# Shaping a minibinder against a Hymenobacter lipocalin-like protein

The binder covers a stretch of β-strands and neighboring loops on a lipocalin-like domain-containing protein from Hymenobacter. Aromatic and aliphatic side chains mingle with charged ones on this surface.

Target sequence: MPRTIYLFLLSLLVFCSACKKEKEEAKPAPALEGRWEYKSTTEYTYDANGKVVSQKESVNPDPYHMDITTTTLTYIDARTNQPESYPSNIKREGDILYFLPGTSTKGQILNLTEHTLTLRYDNRWGNPGAALLYAFDEHYVR

Starting binder, 82 residues: MTITIYVEAAHPNPDLMEAIAEAQDLADRTGEDVTVILILESRSRPVIPEISFLPNPDGSRTVVLRRRDGDDESEHRVELPP

Modelled complex:
């Protein structure tokens, strides 16, 4: 004499009468372009598992600016206001800044606001298969 | 034998990372010790002045990061598997 037991599936119908896809207004993103004043460097070293084992703050005593356009990056001696080198050709893709030609030399934009910029470089950007060993973050203001 | 790669700059830049990658590749290919030395122009102080890749007979590598700031010296060693 079989007896069947039915399980109830509870249907929860929730009306969302105010569910509107607000079109997100485009906020002006902070511009990467401009003159950035160097402030400091944070240096990182890592263990074989990729964990930070040393973090050190430093300041290059030679003051400089970094001038960024849509296609170039130039280091400027802040005391003389003269270029320290020829401009580098650059291309930005999202938070990655490529130093042309090619794509093996790059930096990562970790933070960009109207007044601050942080660029990260690490040893894997020239060798993507390498273990993470060493990185530094350059901190800029404007 | 130690192979030395020099990076000359007013400040650290992406070329330093490219030199570190070259040093690792060279040590791996040759089995020789390779050291990258950052040479800053006068008045600059490097954050890390040298990085060495030391291949071991078992295929692992010892990486030594040395920094000098005046009389202060520090060294960090990392062992990388084969």
């Amino acid at each position: 004499m079989p007896r069947t037991i039915y399980l109830f599936l509870l249907s929860l119908l929730v009306f969302c009468s105010a569910c509107k896809k607000e079109k997100e207004e485009a906020k002006p993103a902070p511009a990467l372009e401009g003159r950035w004043e160097y402030k400091s460097t944070t240096e990182y070293t890592y263990d074989a598992n990729g964990k930070v084992v040393s973090q050190k703050e430093s300041v290059n005593p030679d003051p400089y600016h970094m001038d960024i356009t849509t296609t170039t990056l130039t280091y400027i001696d802040a005391r003389t206001n003269q270029p320290e080198s020829y401009p580098s050709n650059i291309k930005r893709e999202g938070d990655i800044l490529y130093f042309l030609p090619g794509t093996s030399t790059k930096g990562q934009i970790l933070n960009l606001t109207e007044h601050t910029l942080t660029l990260r470089y690490d040893n894997r950007w020239g060798n993507p298969g390498a273990a993470l060993l060493y990185a530094f973050d350059e901190h800029y203001v404007r | 034998m130690t192979i030395t790669i020099y990076v000359e700059a007013a400040h650290p830049n992406p070329d330093l990372m490219e030199a570190i990658a070259e040093a690792q590749d060279l040590a791996d290919r040759t089995g020789e010790d390779v050291t990258v030395i950052l040479i800053l122009e006068s008045r600059s102080r490097p954050v890390i002045p040298e990085i060495s890749f030391l291949p071991n007979p078992d295929g692992s590598r010892t990486v030594v990061l040395r920094r000098r700031d005046g009389d202060d010296e520090s060294e960090h060693r990392v062992e990388l598997p084969p």

All structures and outcomes here come from computational prediction, not measurement. Each variant is built on and compared with the baseline, the best design so far, and only improvements are carried forward. Residues belong to the binder unless marked as the target's.

## L40Q

L40, in strand 2, has no lasting target contact. Does glutamine bring any binding benefit?

Result: No predicted benefit or harm. Q40 also lacks a partner, which probably explains the tie.

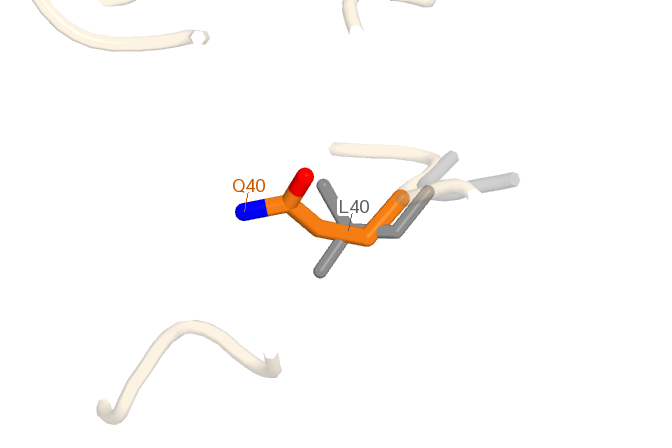
L40Q, with the old side chain gray and the new orange; target residues, blue in other close-ups, are too distant to appear. Each close-up shows one of several predicted models, with close polar atoms joined by dashes; some don't hold up in repeat predictions, and the text doesn't count them.

## L16F, L65I and L80R

L16 grazes target Y134 and F136, L65 rests on target T45 and Y134, and L80 on target A131 and L133. Which way does binding move?

Result: Steeply downward in the prediction. No reliable pose emerges, so contacts cannot identify the culprit.

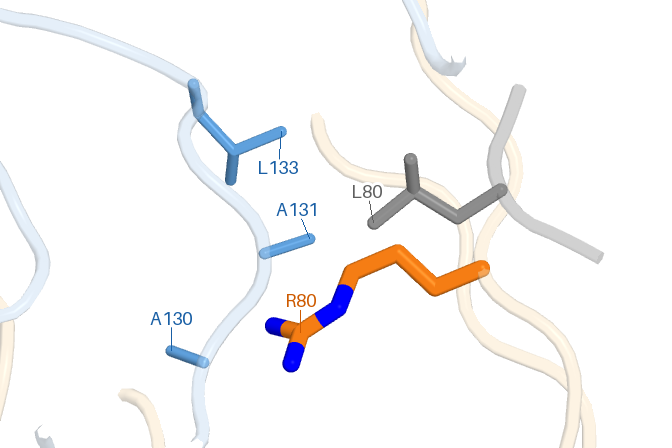
L80R beside target A130, A131 and L133.

## P49R

P49, in strand 3, has no consistent partner. Would the arginine variant outcompete the baseline?

Result: Yes, it is predicted to, and P49R is kept. R49 forms a salt bridge with target E43 and a hydrogen bond to target Y134. Its reach and positive charge likely suit this acidic spot.

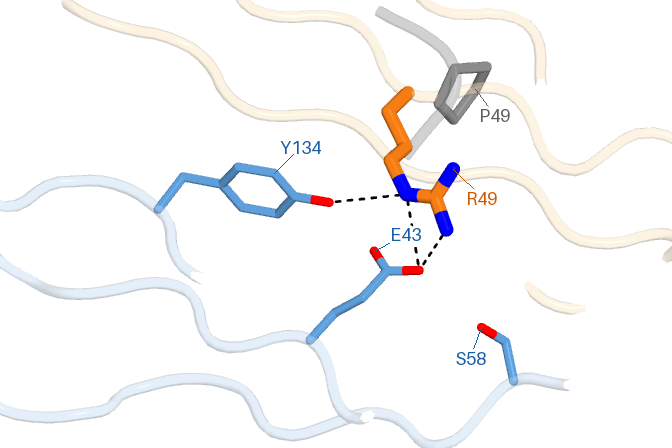
P49R with target E43, S58 and Y134.

## M17V

M17, in helix 1, nestles against target Y121, D122, N123, Y134 and F136. Does valine weaken binding?

Result: No, predicted binding looks unaffected. V17 keeps these contacts except target N123, suggesting that a smaller hydrophobic side chain suffices.

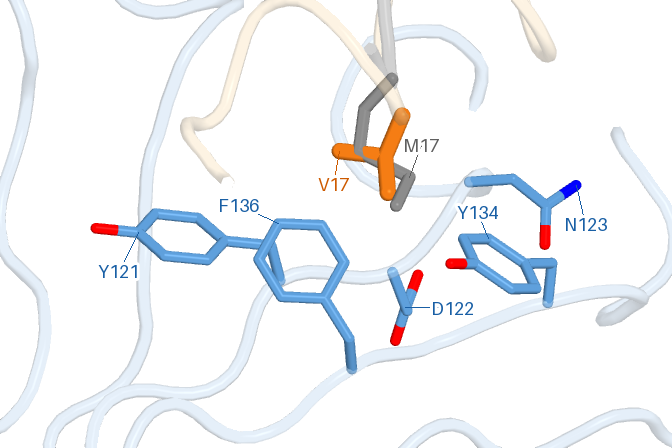
M17V among target Y121, D122, N123, Y134 and F136.

## E18Y and I20T

In helix 1, E18 hydrogen-bonds to target T105 and I20 leans on target Y134. Is there any benefit from replacing both?

Result: Neither gain nor loss is predicted. Y18 moves to target G126, while T20 touches target N123 and hydrogen-bonds to target Y134, perhaps offsetting the lost bond.

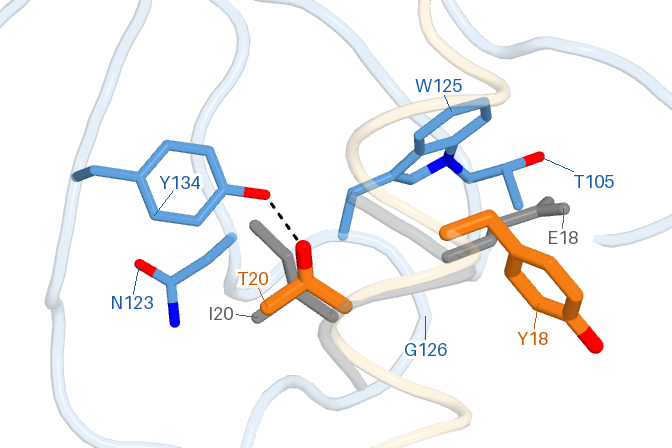
E18Y and I20T near target T105, N123, G126 and Y134.

## A10R, E41P and S74T

Loop residue A10 brushes target N60 and E84, loop residue E41 has no stable contact, and S74 in strand 5 skims target K56. In which direction does binding change?

Result: Upward: modelled binding improves, and all three replacements are kept. R10 forms salt bridges with target D77 and E84, despite nearby target R79. P41 and T74 add no contacts, so charge pairing is the likeliest cause, though it is not isolated.

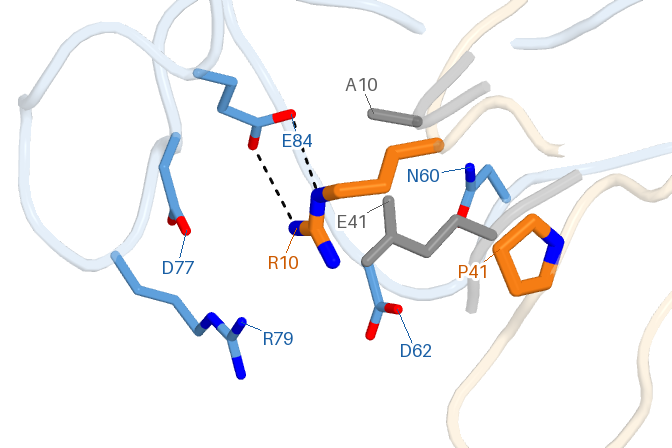
A10R and E41P with target N60, D62, D77, R79 and E84.

## P12F, L16G and L40Q

Loop residue P12 lies against target F136 and E138, L16 in helix 1 meets target F136, and L40 grazes target E43. Would this variant beat the baseline?

Result: Probably not; the prediction has them evenly matched. F12 contacts target Y134 and F136, G16 loses contact, and Q40 brushes target N60. An aromatic gain may cancel the loss of leucine.

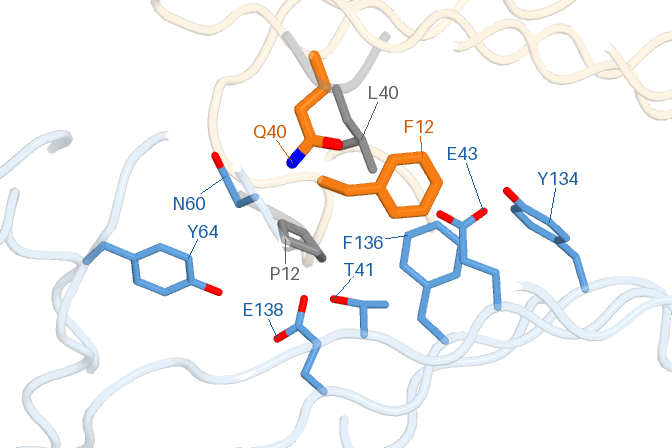
P12F and L40Q near target E43, N60, Y134 and F136.

## P12K, A21I and S42D

P12 sits on target F136 and E138. Helical A21 skims target W125 and N127, and loop residue S42 skims target N60, P61 and D62. Do these replacements weaken binding?

Result: Yes, they are predicted to. K12 turns to target Y75 and E84, I21 meets target N123 and G126, and D42 approaches target D62. Lost packing at position 12 or repulsion between the aspartates could be responsible.

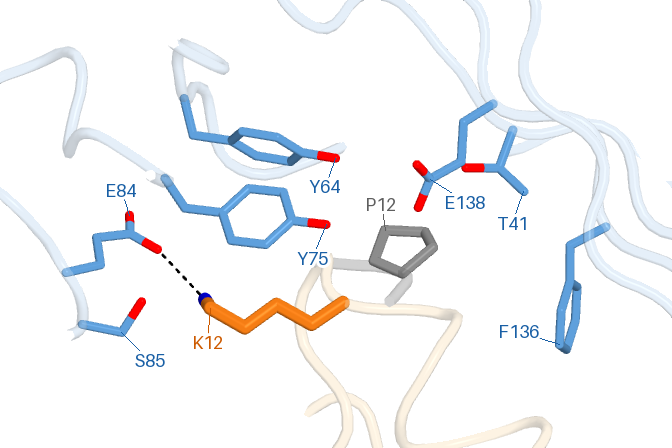
P12K with target Y75, E84, F136 and E138.

## P14Y, M17V and S44Y

Helical P14 touches target F99, M17 lies in the patch around target Y121 and F136, and loop residue S44 has no regular partner. Does binding benefit?

Result: No, the combination is a predicted liability. Y14 adds target T105 and Y44 finds target P61, but V17 loses target W125, Y134 and F136. Since M17V alone is tolerated, the bulky tyrosines may disturb the fit.

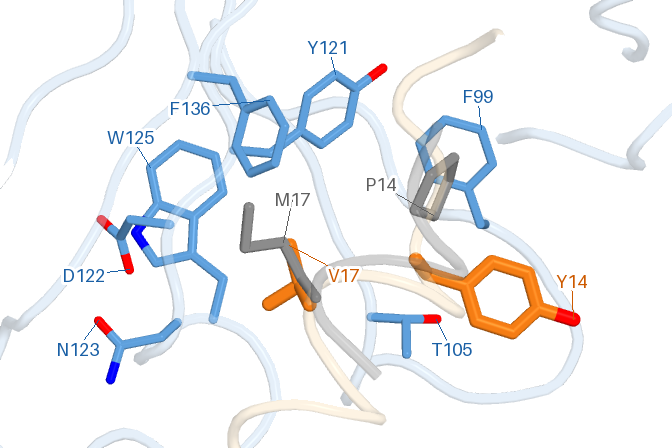
P14Y and M17V near target F99, T105, Y121 and F136.

## P12F and A19G

P12 contacts target F136 and E138, while helical A19 has no lasting contact. Which way does binding shift?

Result: Upward, by prediction, and both replacements join the baseline. F12 spreads across target T41, E43, S58 and F136, while G19 stays unengaged. The broad ring plausibly covers the strands better, though it sits differently in the earlier P12F variant and G19 may contribute.

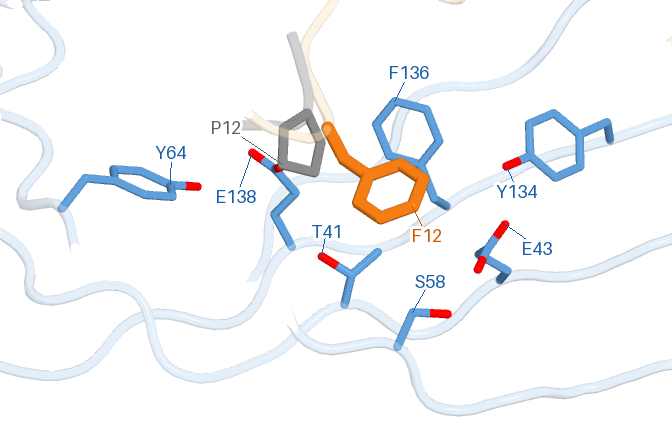
P12F with target T41, E43, S58 and F136.

## R10K, N13L and S42V

In the binder's loops, R10 pairs with target D77 and E84, N13 rests on target Y75, and S42 on target P61. Would this variant outcompete the baseline?

Result: No, it is expected to lose badly. The pose shifts, K10 and V42 disengage, and L13 settles on target Y121, F136 and E138. F12 leaves target T41, E43 and S58, which may compound the loss of salt bridges.

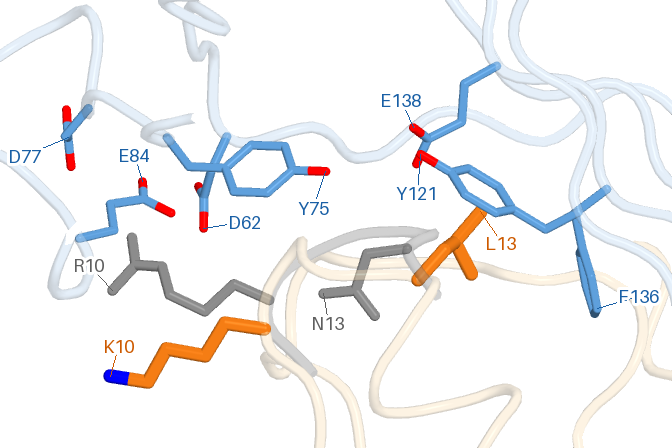
R10K and N13L with target Y75, D77, E84, Y121 and F136.

## R49T

R49 forms a salt bridge with target E43 and a hydrogen bond to target S58. Does threonine weaken binding?

Result: Yes, computed binding falls. T49 lies against target Y134 instead, and is probably too short to reach those polar partners.

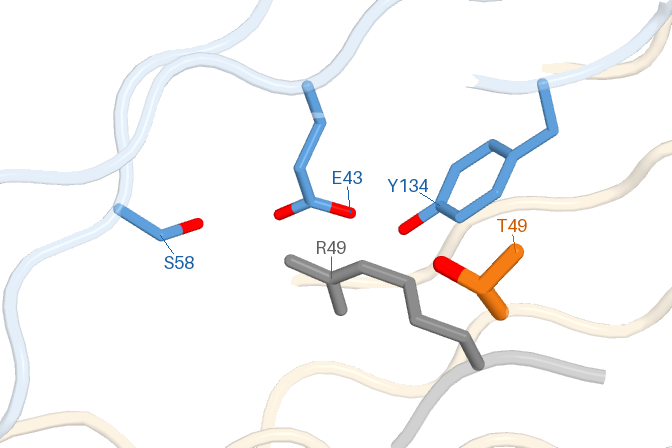
R49T beside target E43, S58 and Y134.

## L38Y, R67H and H76M

On the binder's strands, L38 grazes target Y134, R67 hydrogen-bonds to target T45, and H76 touches target T45 and V53. Is anything gained?

Result: Nothing; this is a large predicted liability. Y38 has no stable partner, H67 trades the hydrogen bond for contact with target K56, and M76 adds target S54. The lost bond and reduced packing by F12 and M17 may all matter.

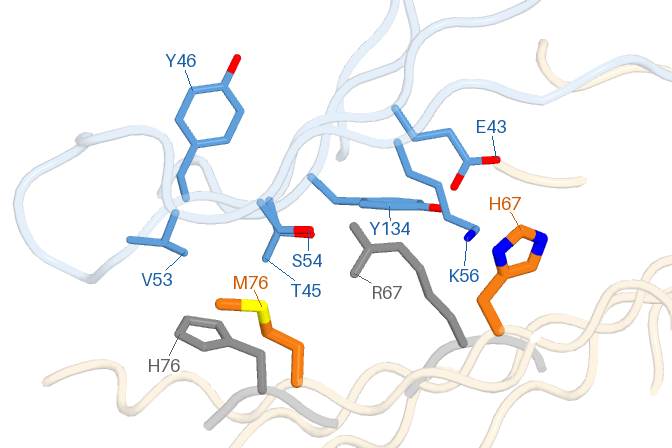
R67H and H76M near target T45, V53, S54 and K56.

## L65H

L65, in strand 4, rests on target T45. In which direction does histidine move binding?

Result: Neither, according to the prediction. H65 keeps that contact and adds target L133 as V78 loses it, apparently an even exchange.

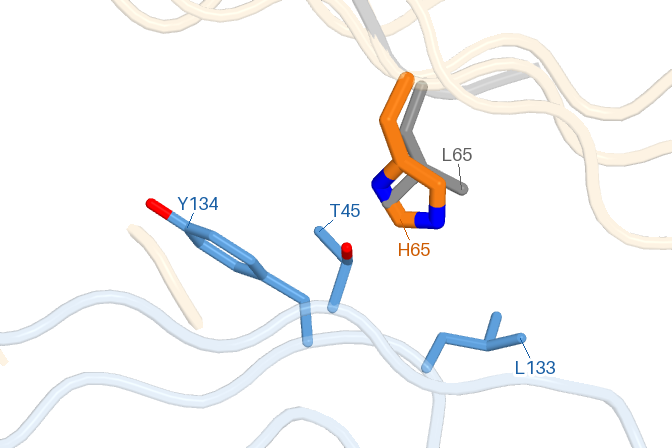
L65H with target T45, L133 and Y134.

## M17E

M17 is surrounded by target residues including Y121, D122, W125, Y134 and F136. Would glutamate let the variant beat the baseline?

Result: No, it is predicted to lose by a wide margin. E17 makes only a hydrogen bond to target Y134, and R10 and F12 lose packing too. Burying a negative charge among aromatics and near an aspartate is probably costly.

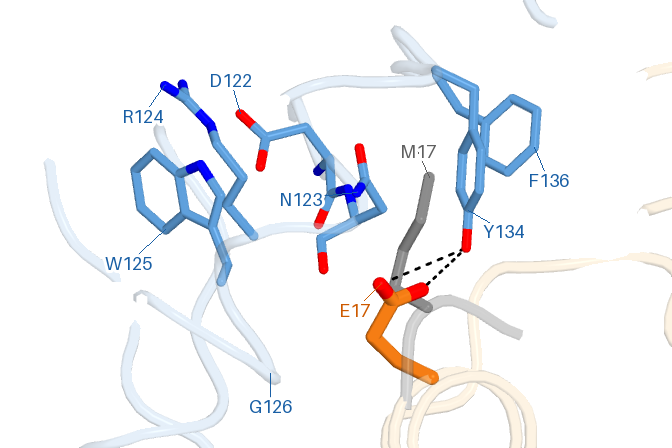
M17E among target D122, W125, Y134 and F136.

## F12Y, L40F and P41W

F12 covers target T41, E43, S58 and F136, while L40 brushes target N60 and P41 target D62. Do these replacements weaken binding?

Result: Yes, in the model they do. Y12 hydrogen-bonds to target E43 and exchanges target S58 for target E138, while F40 and W41 only skim the surface. The contacts do not clearly explain the decline.

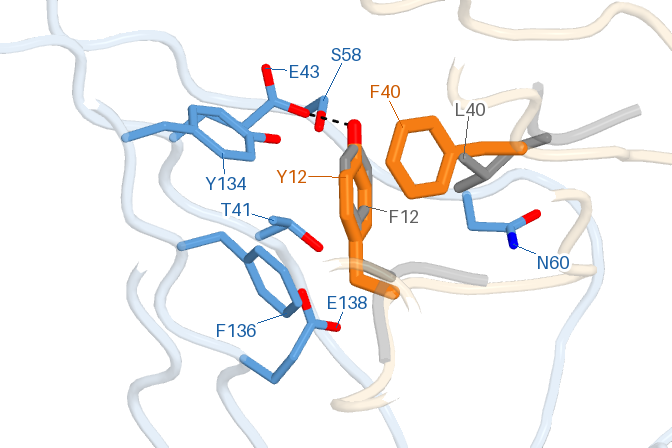
F12Y and L40F near target E43, S58, Y134 and E138.

## N13L and L65A

N13 touches target Y75, and L65 target T45. Does this pair offer any benefit?

Result: None; predicted binding is far worse. A65 loses contact, and L13 again occupies target Y121, F136 and E138 as F12 leaves target T41, E43 and S58. The recurrence suggests that leucine rearranges this loop, though N13L is never tested alone.

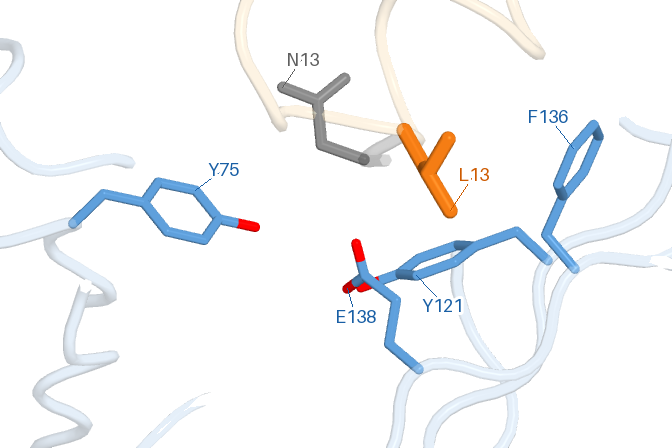
N13L with target Y75, Y121, F136 and E138.

## M17V, R49N and V78W

M17 fills the aromatic patch, R49 bonds with target E43 and S58, and V78 in strand 5 meets target D47, A48 and L133. Which way does binding go?

Result: No change is predicted. V17 retains most of its patch, N49 hydrogen-bonds to target E43, and W78 adds target T45. The surviving polar link and added packing may compensate for the missing salt bridge.

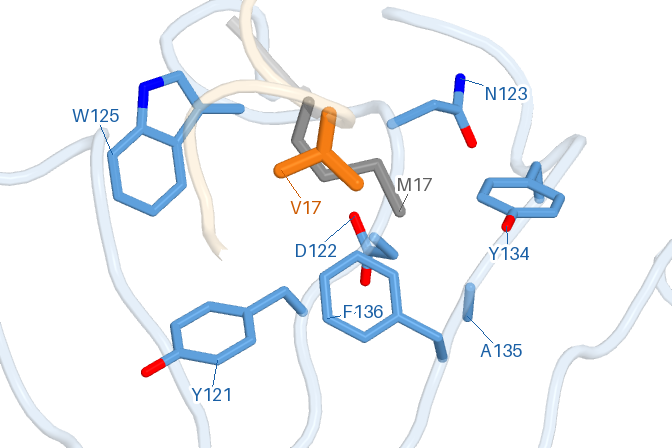
M17V among target Y121, W125, Y134 and F136.

## The resulting design

The best design carries A10R, P12F, A19G, E41P, P49R and S74T. It is predicted to bind far better than the start, with a confidently modelled interface.

Final binder: MTITIYVEARHFNPDLMEGIAEAQDLADRTGEDVTVILILPSRSRPVIREISFLPNPDGSRTVVLRRRDGDDETEHRVELPP

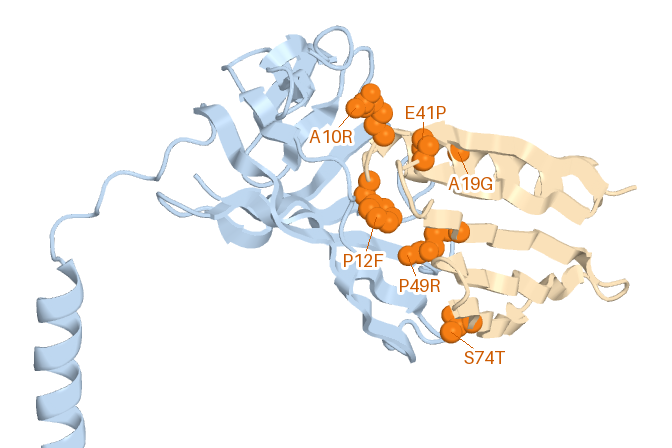
The final complex, with the target pale blue, the binder pale orange and the replaced side chains as orange spheres.

## What does this target want from a binder?

The predictions favor a hydrophobic center flanked by polar links. Position 17 needs a nonpolar side chain against target Y121 and F136, either methionine or valine. Phenylalanine suits position 12 when it can cover target T41, E43 and S58 as well. Arginine at 10 complements target D77 and E84, and position 49 favors a polar side chain that reaches target E43, with arginine the best supported. Nonpolar F53, V63, V78 and L80 gather around target L133.

The clearest things to avoid are glutamate at 17 and threonine at 49. Leucine at 13 and aspartate at 42 are also suspect, though only from combined replacements. Several of the largest predicted losses pull F12 off target E43, so a new contact seems worthwhile only if that loop stays seated.